# Replacements in a nanobody against ribonuclease HI

The target is ribonuclease HI from Haloquadratum walsbyi J07HQW2.

Target sequence: MITVYTDGSVDPAEQEAGIGWILTDATGEEITHNSRIEYRESTSAEWLGVIHALSWIATHRDTDRVMIHTDSNSLAEVADGKSTPTAQSTHRWYGRFRKLTTYFDTVRVHSIASAHNRKADRLARTAYRN

Starting nanobody, numbered sequentially along the chain: QVQLVESGGGSVQAGGSLRLSCAASGSISSDIDFGWFRQAPGKEREGVAALLRVISLTYYADSVKGRFTVSLDNAKNTVYLQMNSLKPEDTALYYCAAGDIPFGIRERPDAADYWGQGTQVTVSA

Co-folded model of the target and the binder:
């Protein structure tokens, strides 16, 4: 099983955005990533962080099970099927997420407190800042 | 509603380079993804490279990693595939594809929404 902490970060004033994640693979190896993305609102940045992590895993690892941690309750509820998307952009990201989950037997998304997701948040911010 | 036109195919000797182009036109969303696929005679179509445009993520098949590079010119809506250190086994019809998720790299063909007609690449020993 692979475990990932993900986050997105946006700066509306500067029109910048980034994503970040921390992955622990089945061998216990830790891998971090961040990258600048096209500016979008914060909900989209959070979804794109999850989408990037799953896309990376599907390409670089041979695993059947993925656990994702996010500090977004609404993202976790939509991803877990407990809620339906309300915004058009969330419908689009949920659709992409669903297609990506077909590369795995199990993908679970858990909501965690922001205080427990600070490294992923920092990675996302430093993708477009110091 | 999206049209894709490939160009840049041709014949080269092993070790050579080619640059494929795919001009995209029509109603193109800013978050549409691009991918390159190839099909050799008698084989199934396989993913070669993909570009997740919104997050600037690129993927490469293991057989081409380190030799091929995908890139995008946003102003021209043109995606490129730079192919270096070509091998005879790279001989194939190369297709440009576009859609919401063109992630067929793990030997799972993805249904891209739009496909070009293909451009032939032939690599002789």
């Amino acid at each position: 099983m692979i475990t990932v902490y993900t986050d997105g970060s946006v700066d509306p004033a500067e029109q910048e955005a980034g994503i970040g994640w921390i992955l622990t693979d089945a061998t216990g190896e830790e891998i971090t990533h961040n990258s600048r993305i096209e500016y979008r609102e914060s909900t989209s940045a959070e979804w794109l962080g999850v989408i990037h992590a799953l896309s990376w895993i599907a390409t670089h690892r041979d695993t059947d099970r993925v656990m994702i941690h996010t500090d977004s309750n609404s993202l976790a509820e939509v991803a877990d099927g407990k809620s339906t998307p309300t915004a058009q952009s969330t419908h689009r990201w949920y659709g992409r997420f669903r297609k990506l989950t077909t590369y795995f037997d199990t993908v679970r998304v858990h909501s965690i407190a922001s205080a427990h997701n600070r490294k992923a948040d920092r990675l996302a911010r430093t993708a477009y800042r110091n | 509603q999206v049209q894709l036109v490939e160009s840049g195919g041709g014949s080269v000797q092993a070790g050579g380079s080619l640059r494929l182009s795919c001009a995209a036109s029509g109603s193109i969303s800013s978050d549409i993804d691009f991918g390159w696929f190839r099909q050799a005679p008698g084989k199934e179509r396989e993913g070669v490279a993909a570009l997740l445009r919104v997050i600037s993520l690129t993927y490469y098949a293991d057989s081409v990693k380190g030799r091929f590079t995908v890139s995008l010119d946003n102003a021209k809506n043109t995606v490129y595939l730079q192919m270096n250190s070509l091998k005879p086994e790279d001989t194939a019809l190369y297709y440009c594809a576009a859609g919401d998720i063109p992630f067929g790299i793990r030997e799972r063909p993805d249904a891209a929404d739009y496909w070009g007609q293909g451009t032939q690449v032939t690599v002789s020993a």

All structures and outcomes here are a structural model's predictions, plausible but untested by experiment.

## Design 1: D33->R and R106->F

Problem: Binder D33, in CDR1, forms a salt bridge with target R96. Binder R106, in CDR3, forms one with target D62, rests against target A58 and hydrogen-bonds to its backbone. What happens with D33->R and R106->F?

Solution: Predicted affinity is far lower, and the starting nanobody remains the running best. The model finds no reliable pose. Both salt-bridging side chains are gone, and the new arginine may repel target R96, but neither replacement can be blamed alone.

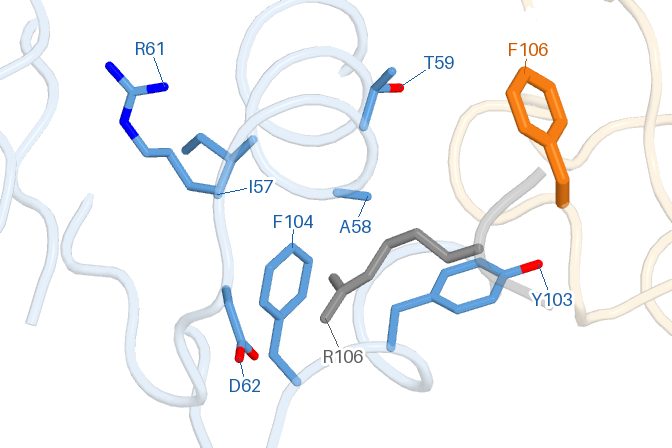
R106->F is shown near target A58 and D62, with the old side chain gray, the new one orange and target residues blue. In every panel, a dashed line is a polar contact in that particular model; a bond that most other predictions lack is treated as absent in the text.

## Design 2: D31->A and L57->V

Problem: Binder D31, in CDR1, lies against target R92 and W93, with a salt bridge to R92 and a backbone hydrogen bond to target R96. Binder L57, in CDR2, touches target H52. How do D31->A and L57->V fare?

Solution: The modelled interaction gets much weaker, so neither is kept. The nanobody's placement becomes uncertain. The lost charge, the shorter reach of valine or both could be responsible.

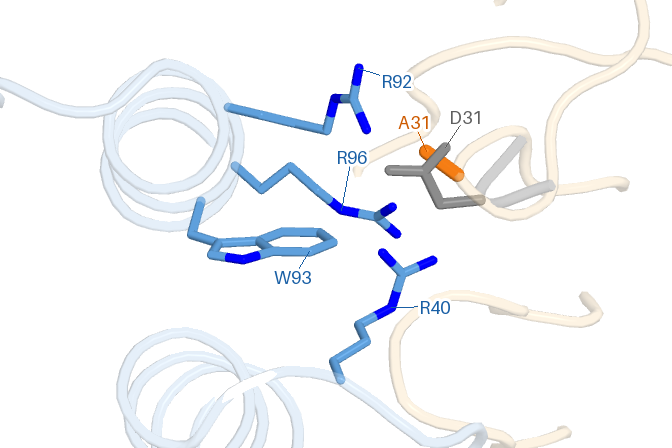
D31->A is overlaid on the earlier pose, beside target R92, W93 and R96.

## Design 3: L57->Y

Problem: What does L57->Y do, putting an aromatic ring where the binder's leucine meets target H52?

Solution: It is predicted to be neutral, and the running best keeps leucine. Tyrosine touches target H52 and W56 and hydrogen-bonds to target T59. There seems to be room for a larger residue, though the contacts do not explain the lack of gain.

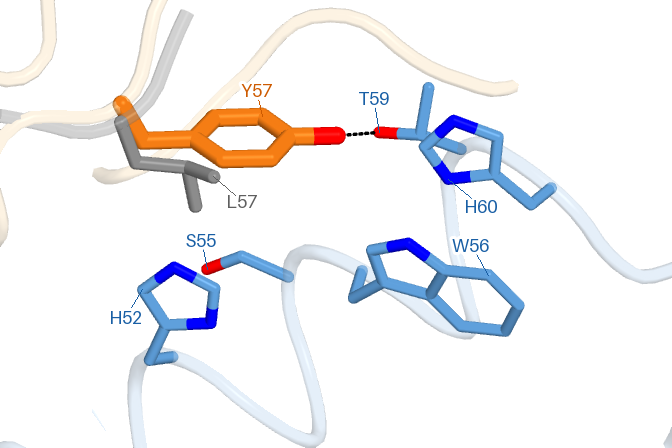
L57->Y appears with target H52, W56 and T59.

## Design 4: L52->N

Problem: Binder L52, in CDR2, only grazes target R96. What follows from L52->N?

Solution: Predicted affinity is lower, and the replacement is dropped. No dependable pose emerges. So faint a contact hardly explains this; leucine may instead support the binder's loops in a way that polar asparagine cannot.

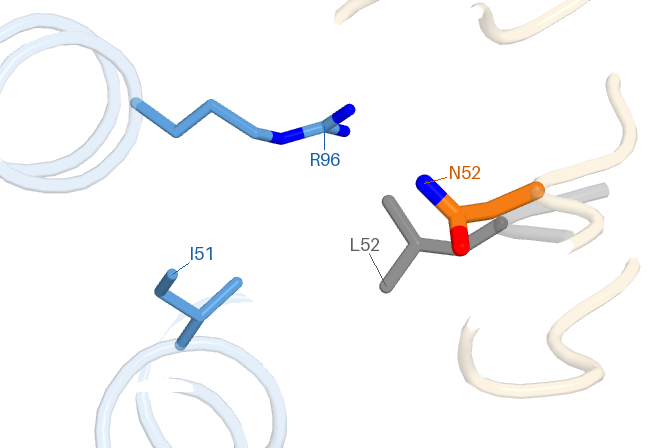
L52->N is drawn near target I51 and R96.

## Design 5: V54->Q

Problem: Binder V54, in CDR2, sits against L48 on a target helix. How does the longer, polar side chain of V54->Q perform?

Solution: It is predicted to be deleterious, so valine stays. The model cannot settle on a pose, perhaps because burying an amide against leucine costs hydrogen bonds to water without replacing them.

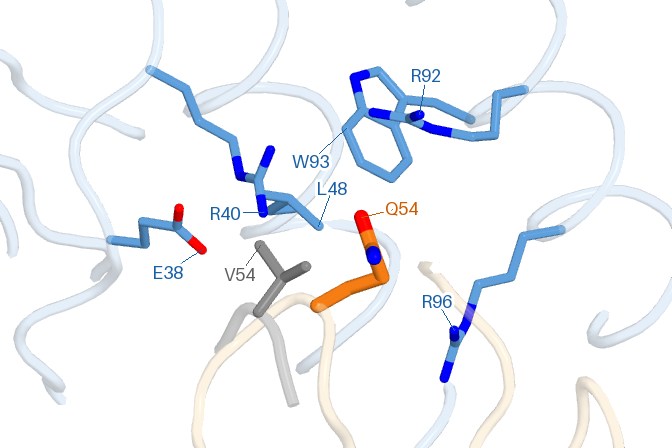
V54->Q is shown among target L48, W93 and R96.

## Design 6: V54->I and I55->V

Problem: In CDR2, binder V54 contacts target L48, while binder I55 contacts target L48 and H52. What if they trade side chains through V54->I and I55->V?

Solution: The modelled interaction gets stronger, and this becomes the running best. Binder I54 reaches target L48, W93 and R96, while binder V55 meets target I51 and H52, with a backbone hydrogen bond to the latter. CDR3 gains contacts with target A58, K99 and Y103, although packing against target R92 and a hydrogen bond to target T102 are lost. The pair probably fits the helices more closely, but their separate contributions are unknown.

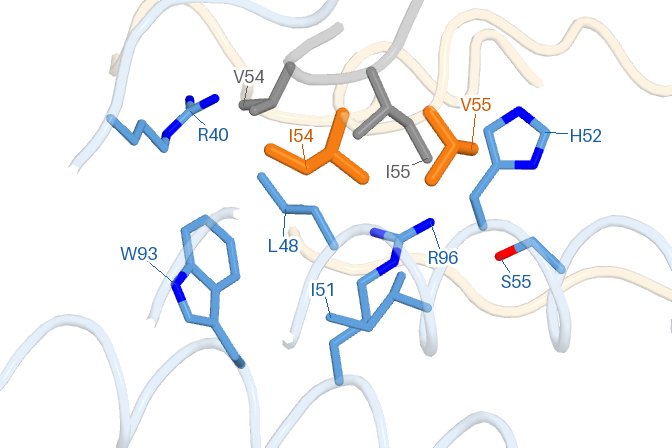
V54->I and I55->V appear with target L48, I51, H52, W93 and R96.

## Design 7: E107->Q

Problem: Binder E107, in CDR3, has no lasting contact with the target. What comes of removing its charge with E107->Q?

Solution: Predicted affinity is about the same, and the running best stands. Glutamine makes no stable contact either, suggesting that this charge matters little. Elsewhere, binder P102 loses its contact with target K99.

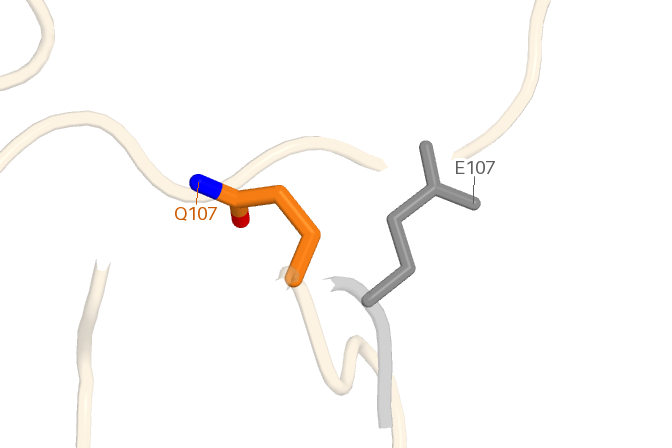
E107->Q is shown with no target residue near enough to draw.

## Design 8: V55->T and D100->I

Problem: Binder V55 lies against target I51 and H52. Binder D100, in CDR3, forms salt bridges with target R92 and R96, leans on R96 and has a backbone hydrogen bond to target K99. What do V55->T and D100->I bring?

Solution: The pair is predicted to be strongly deleterious and is discarded. No trustworthy pose remains. Removing an acid from between arginines is a plausible cause, as is adding a hydroxyl at a packed site.

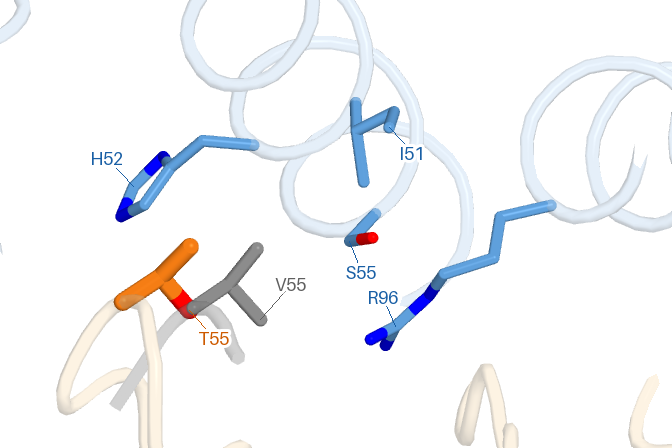
V55->T is drawn beside target I51, H52 and S55.

## Design 9: R108->L

Problem: Binder R108, in CDR3, rests on target T102 and Y103 and hydrogen-bonds to the T102 backbone. What is the effect of R108->L?

Solution: The modelled interaction gets weaker, so arginine is retained. Leucine finds no steady partner, and other CDR3 contacts with target A58, R96 and K99 disappear. Arginine's reach and hydrogen bonding may help hold the loop in this pose.

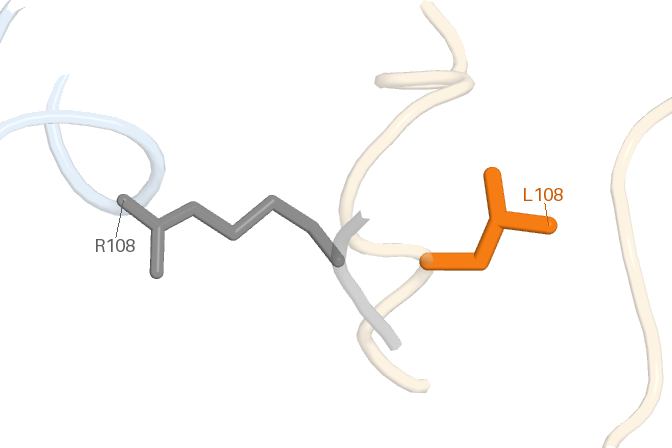
R108->L is shown with the old binder overlaid on the new pose and no target residue within drawing range.

## Design 10: I101->S and F103->Y

Problem: In CDR3, binder I101 brushes target R96, and binder F103 lightly touches target A58, T59 and Y103. How do I101->S and F103->Y compare?

Solution: Predicted affinity is essentially unchanged, and neither is carried forward. Serine skims target K99, while the new tyrosine meets target Y103 through packing and a backbone hydrogen bond. Binder D100 gains a salt bridge to target K99, but binder I105 loses contacts with target A58 and H60. Such gains and losses may cancel.

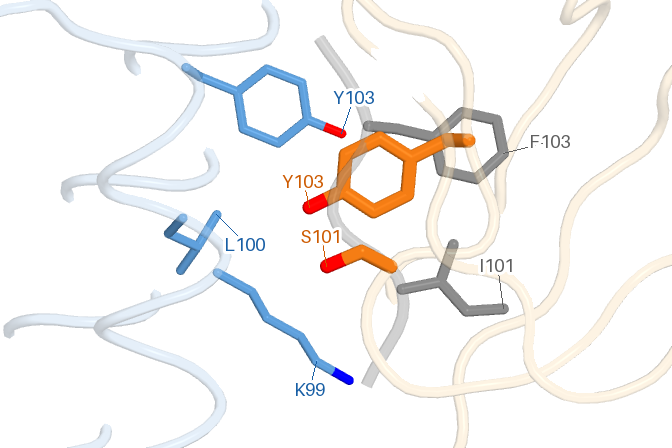
I101->S and F103->Y appear near target K99, L100 and Y103.

## Design 11: R106->W

Problem: In the running best, binder R106 forms salt bridges with target D62 and D64 and hydrogen-bonds to the backbone of target T63. What does R106->W do here?

Solution: Predicted affinity is lower, leaving the running best in place. The complex cannot be modelled with confidence. Bulky, uncharged tryptophan probably suits this acidic loop poorly, which would also fit the design containing R106->F.

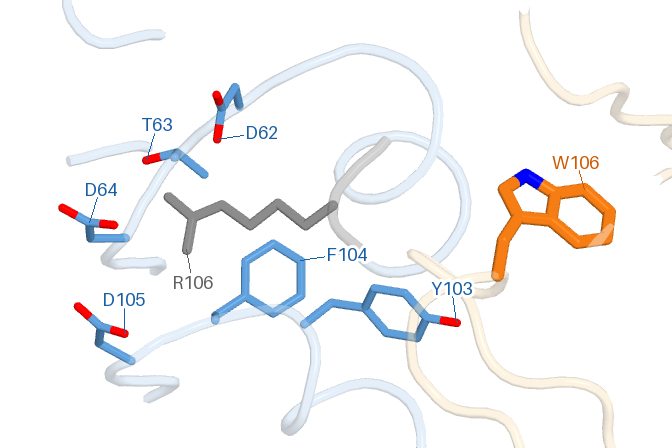
R106->W is overlaid on the earlier pose, near target D62, T63 and D64.

## Design 12: D31->Q

Problem: Binder D31 now forms salt bridges with target R40 and R92. What happens when D31->Q substitutes a neutral amide?

Solution: The replacement is predicted to be deleterious and is set aside. Glutamine only brushes target R40 and W93, and CDR3 loses contacts with target T63 and K99. Negative charge seems to matter here, consistent with the design containing D31->A.

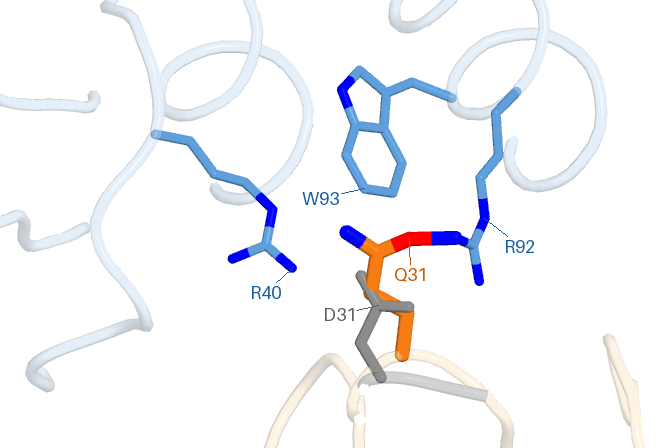
D31->Q is drawn with target R40, R92 and W93.

## Design 13: P102->I

Problem: Binder P102, in CDR3, nestles against target K99, L100 and Y103, with a backbone hydrogen bond to Y103. How does P102->I turn out?

Solution: Predicted affinity is higher, making this the running best. Isoleucine still touches target K99 and Y103. Binder I105 and R106 gain backbone hydrogen bonds to target Y103, and binder D100 now leans on target K99. Removing proline's ring may let the loop settle more favorably.

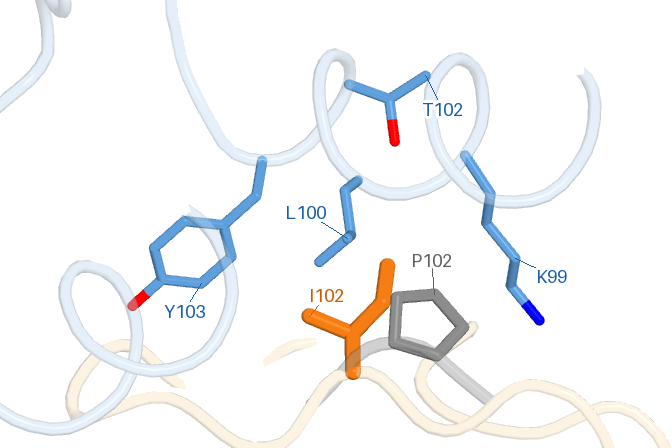
P102->I is shown beside target K99, L100 and Y103.

## Design 14: F103->R

Problem: Binder F103 makes only glancing contact with target A58 and T59. What results from F103->R?

Solution: The modelled interaction gets much stronger, and this takes over as the running best. The pose shifts, with arginine hydrogen-bonding to target T102 and lying against target Y103. Binder D100 gains a hydrogen bond to target Y103, and binder R106 gains one to the backbone of target A58. These gains apparently outweigh the new arginine's closeness to positive target K99 and the loss of salt bridges from binder D31 to target R40 and binder D100 to target R96.

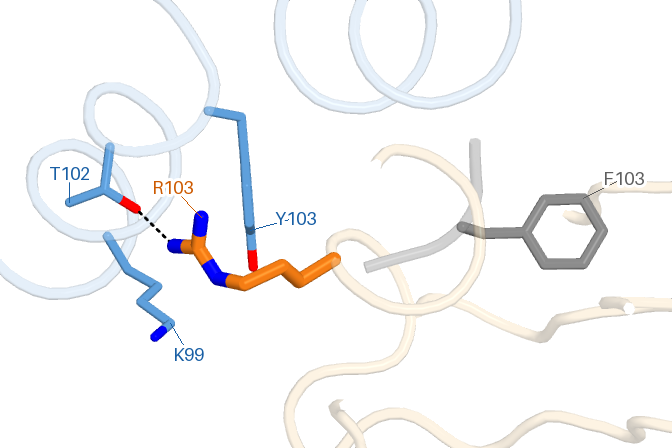
F103->R appears near target K99, T102 and Y103, with the old binder overlaid on the new pose.

## Design 15: D33->L and Y59->D

Problem: Binder D33 pairs with target R96, and binder Y59, in CDR2, rests on target T59. What do D33->L and Y59->D do?

Solution: Predicted affinity is far lower, so neither is adopted. No convincing pose is found. Losing the salt bridge, exchanging an aromatic contact for a charge, or both may be the cause.

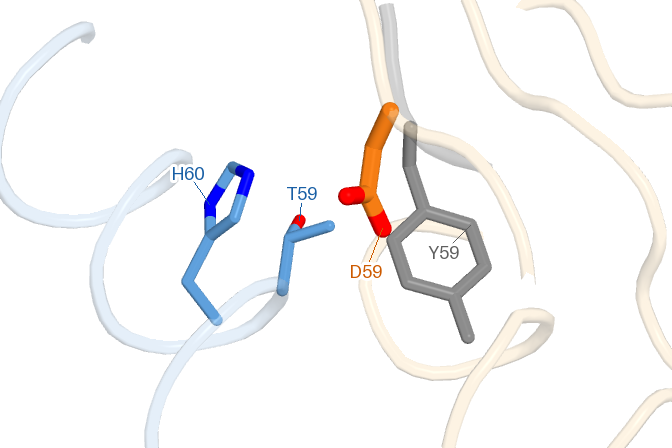
Y59->D is drawn beside target T59 and H60.

## What this target wants from a binder

The overall best is design 14, carrying V54->I, I55->V, P102->I and F103->R. Its interface is modelled confidently, and its predicted affinity is far higher than the starting nanobody's.

Final sequence: QVQLVESGGGSVQAGGSLRLSCAASGSISSDIDFGWFRQAPGKEREGVAALLRIVSLTYYADSVKGRFTVSLDNAKNTVYLQMNSLKPEDTALYYCAAGDIIRGIRERPDAADYWGQGTQVTVSA

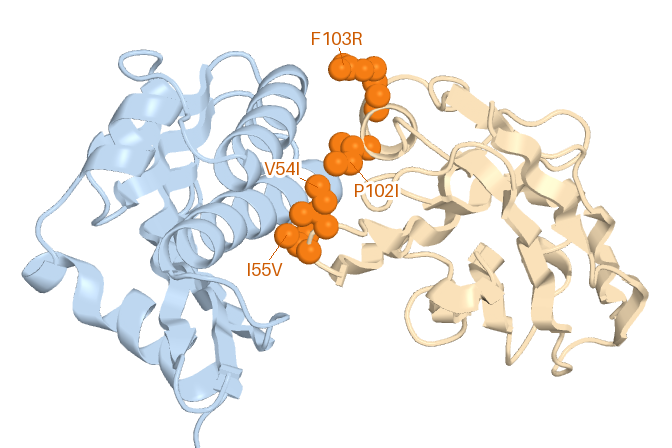
The whole complex shows the target in pale blue and the binder in pale orange, with V54->I, I55->V, P102->I and F103->R as orange spheres.

The predictions favor acidic side chains at binder positions 31, 33 and 100, facing target R92, R96 and K99 respectively, although only position 31 is tested alone.

In CDR2 they favor hydrophobic packing: I54 against target W93 and R96, V55 against target I51 and H52, L57 against target W56, and Y59 against target T59. Tyrosine is tolerated at binder position 57 in the starting design.

In CDR3 they favor isoleucine at 102 and arginine at 103, both against target Y103, and arginine at 106, hydrogen-bonding to the target backbone around A58 to T63. Binder R108 is preferred over leucine, though it is not a main contact in the final pose.

The predictions argue against polar amides at binder positions 52 and 54, against neutralizing binder D31, and against trading binder R106 or R108 for hydrophobic residues.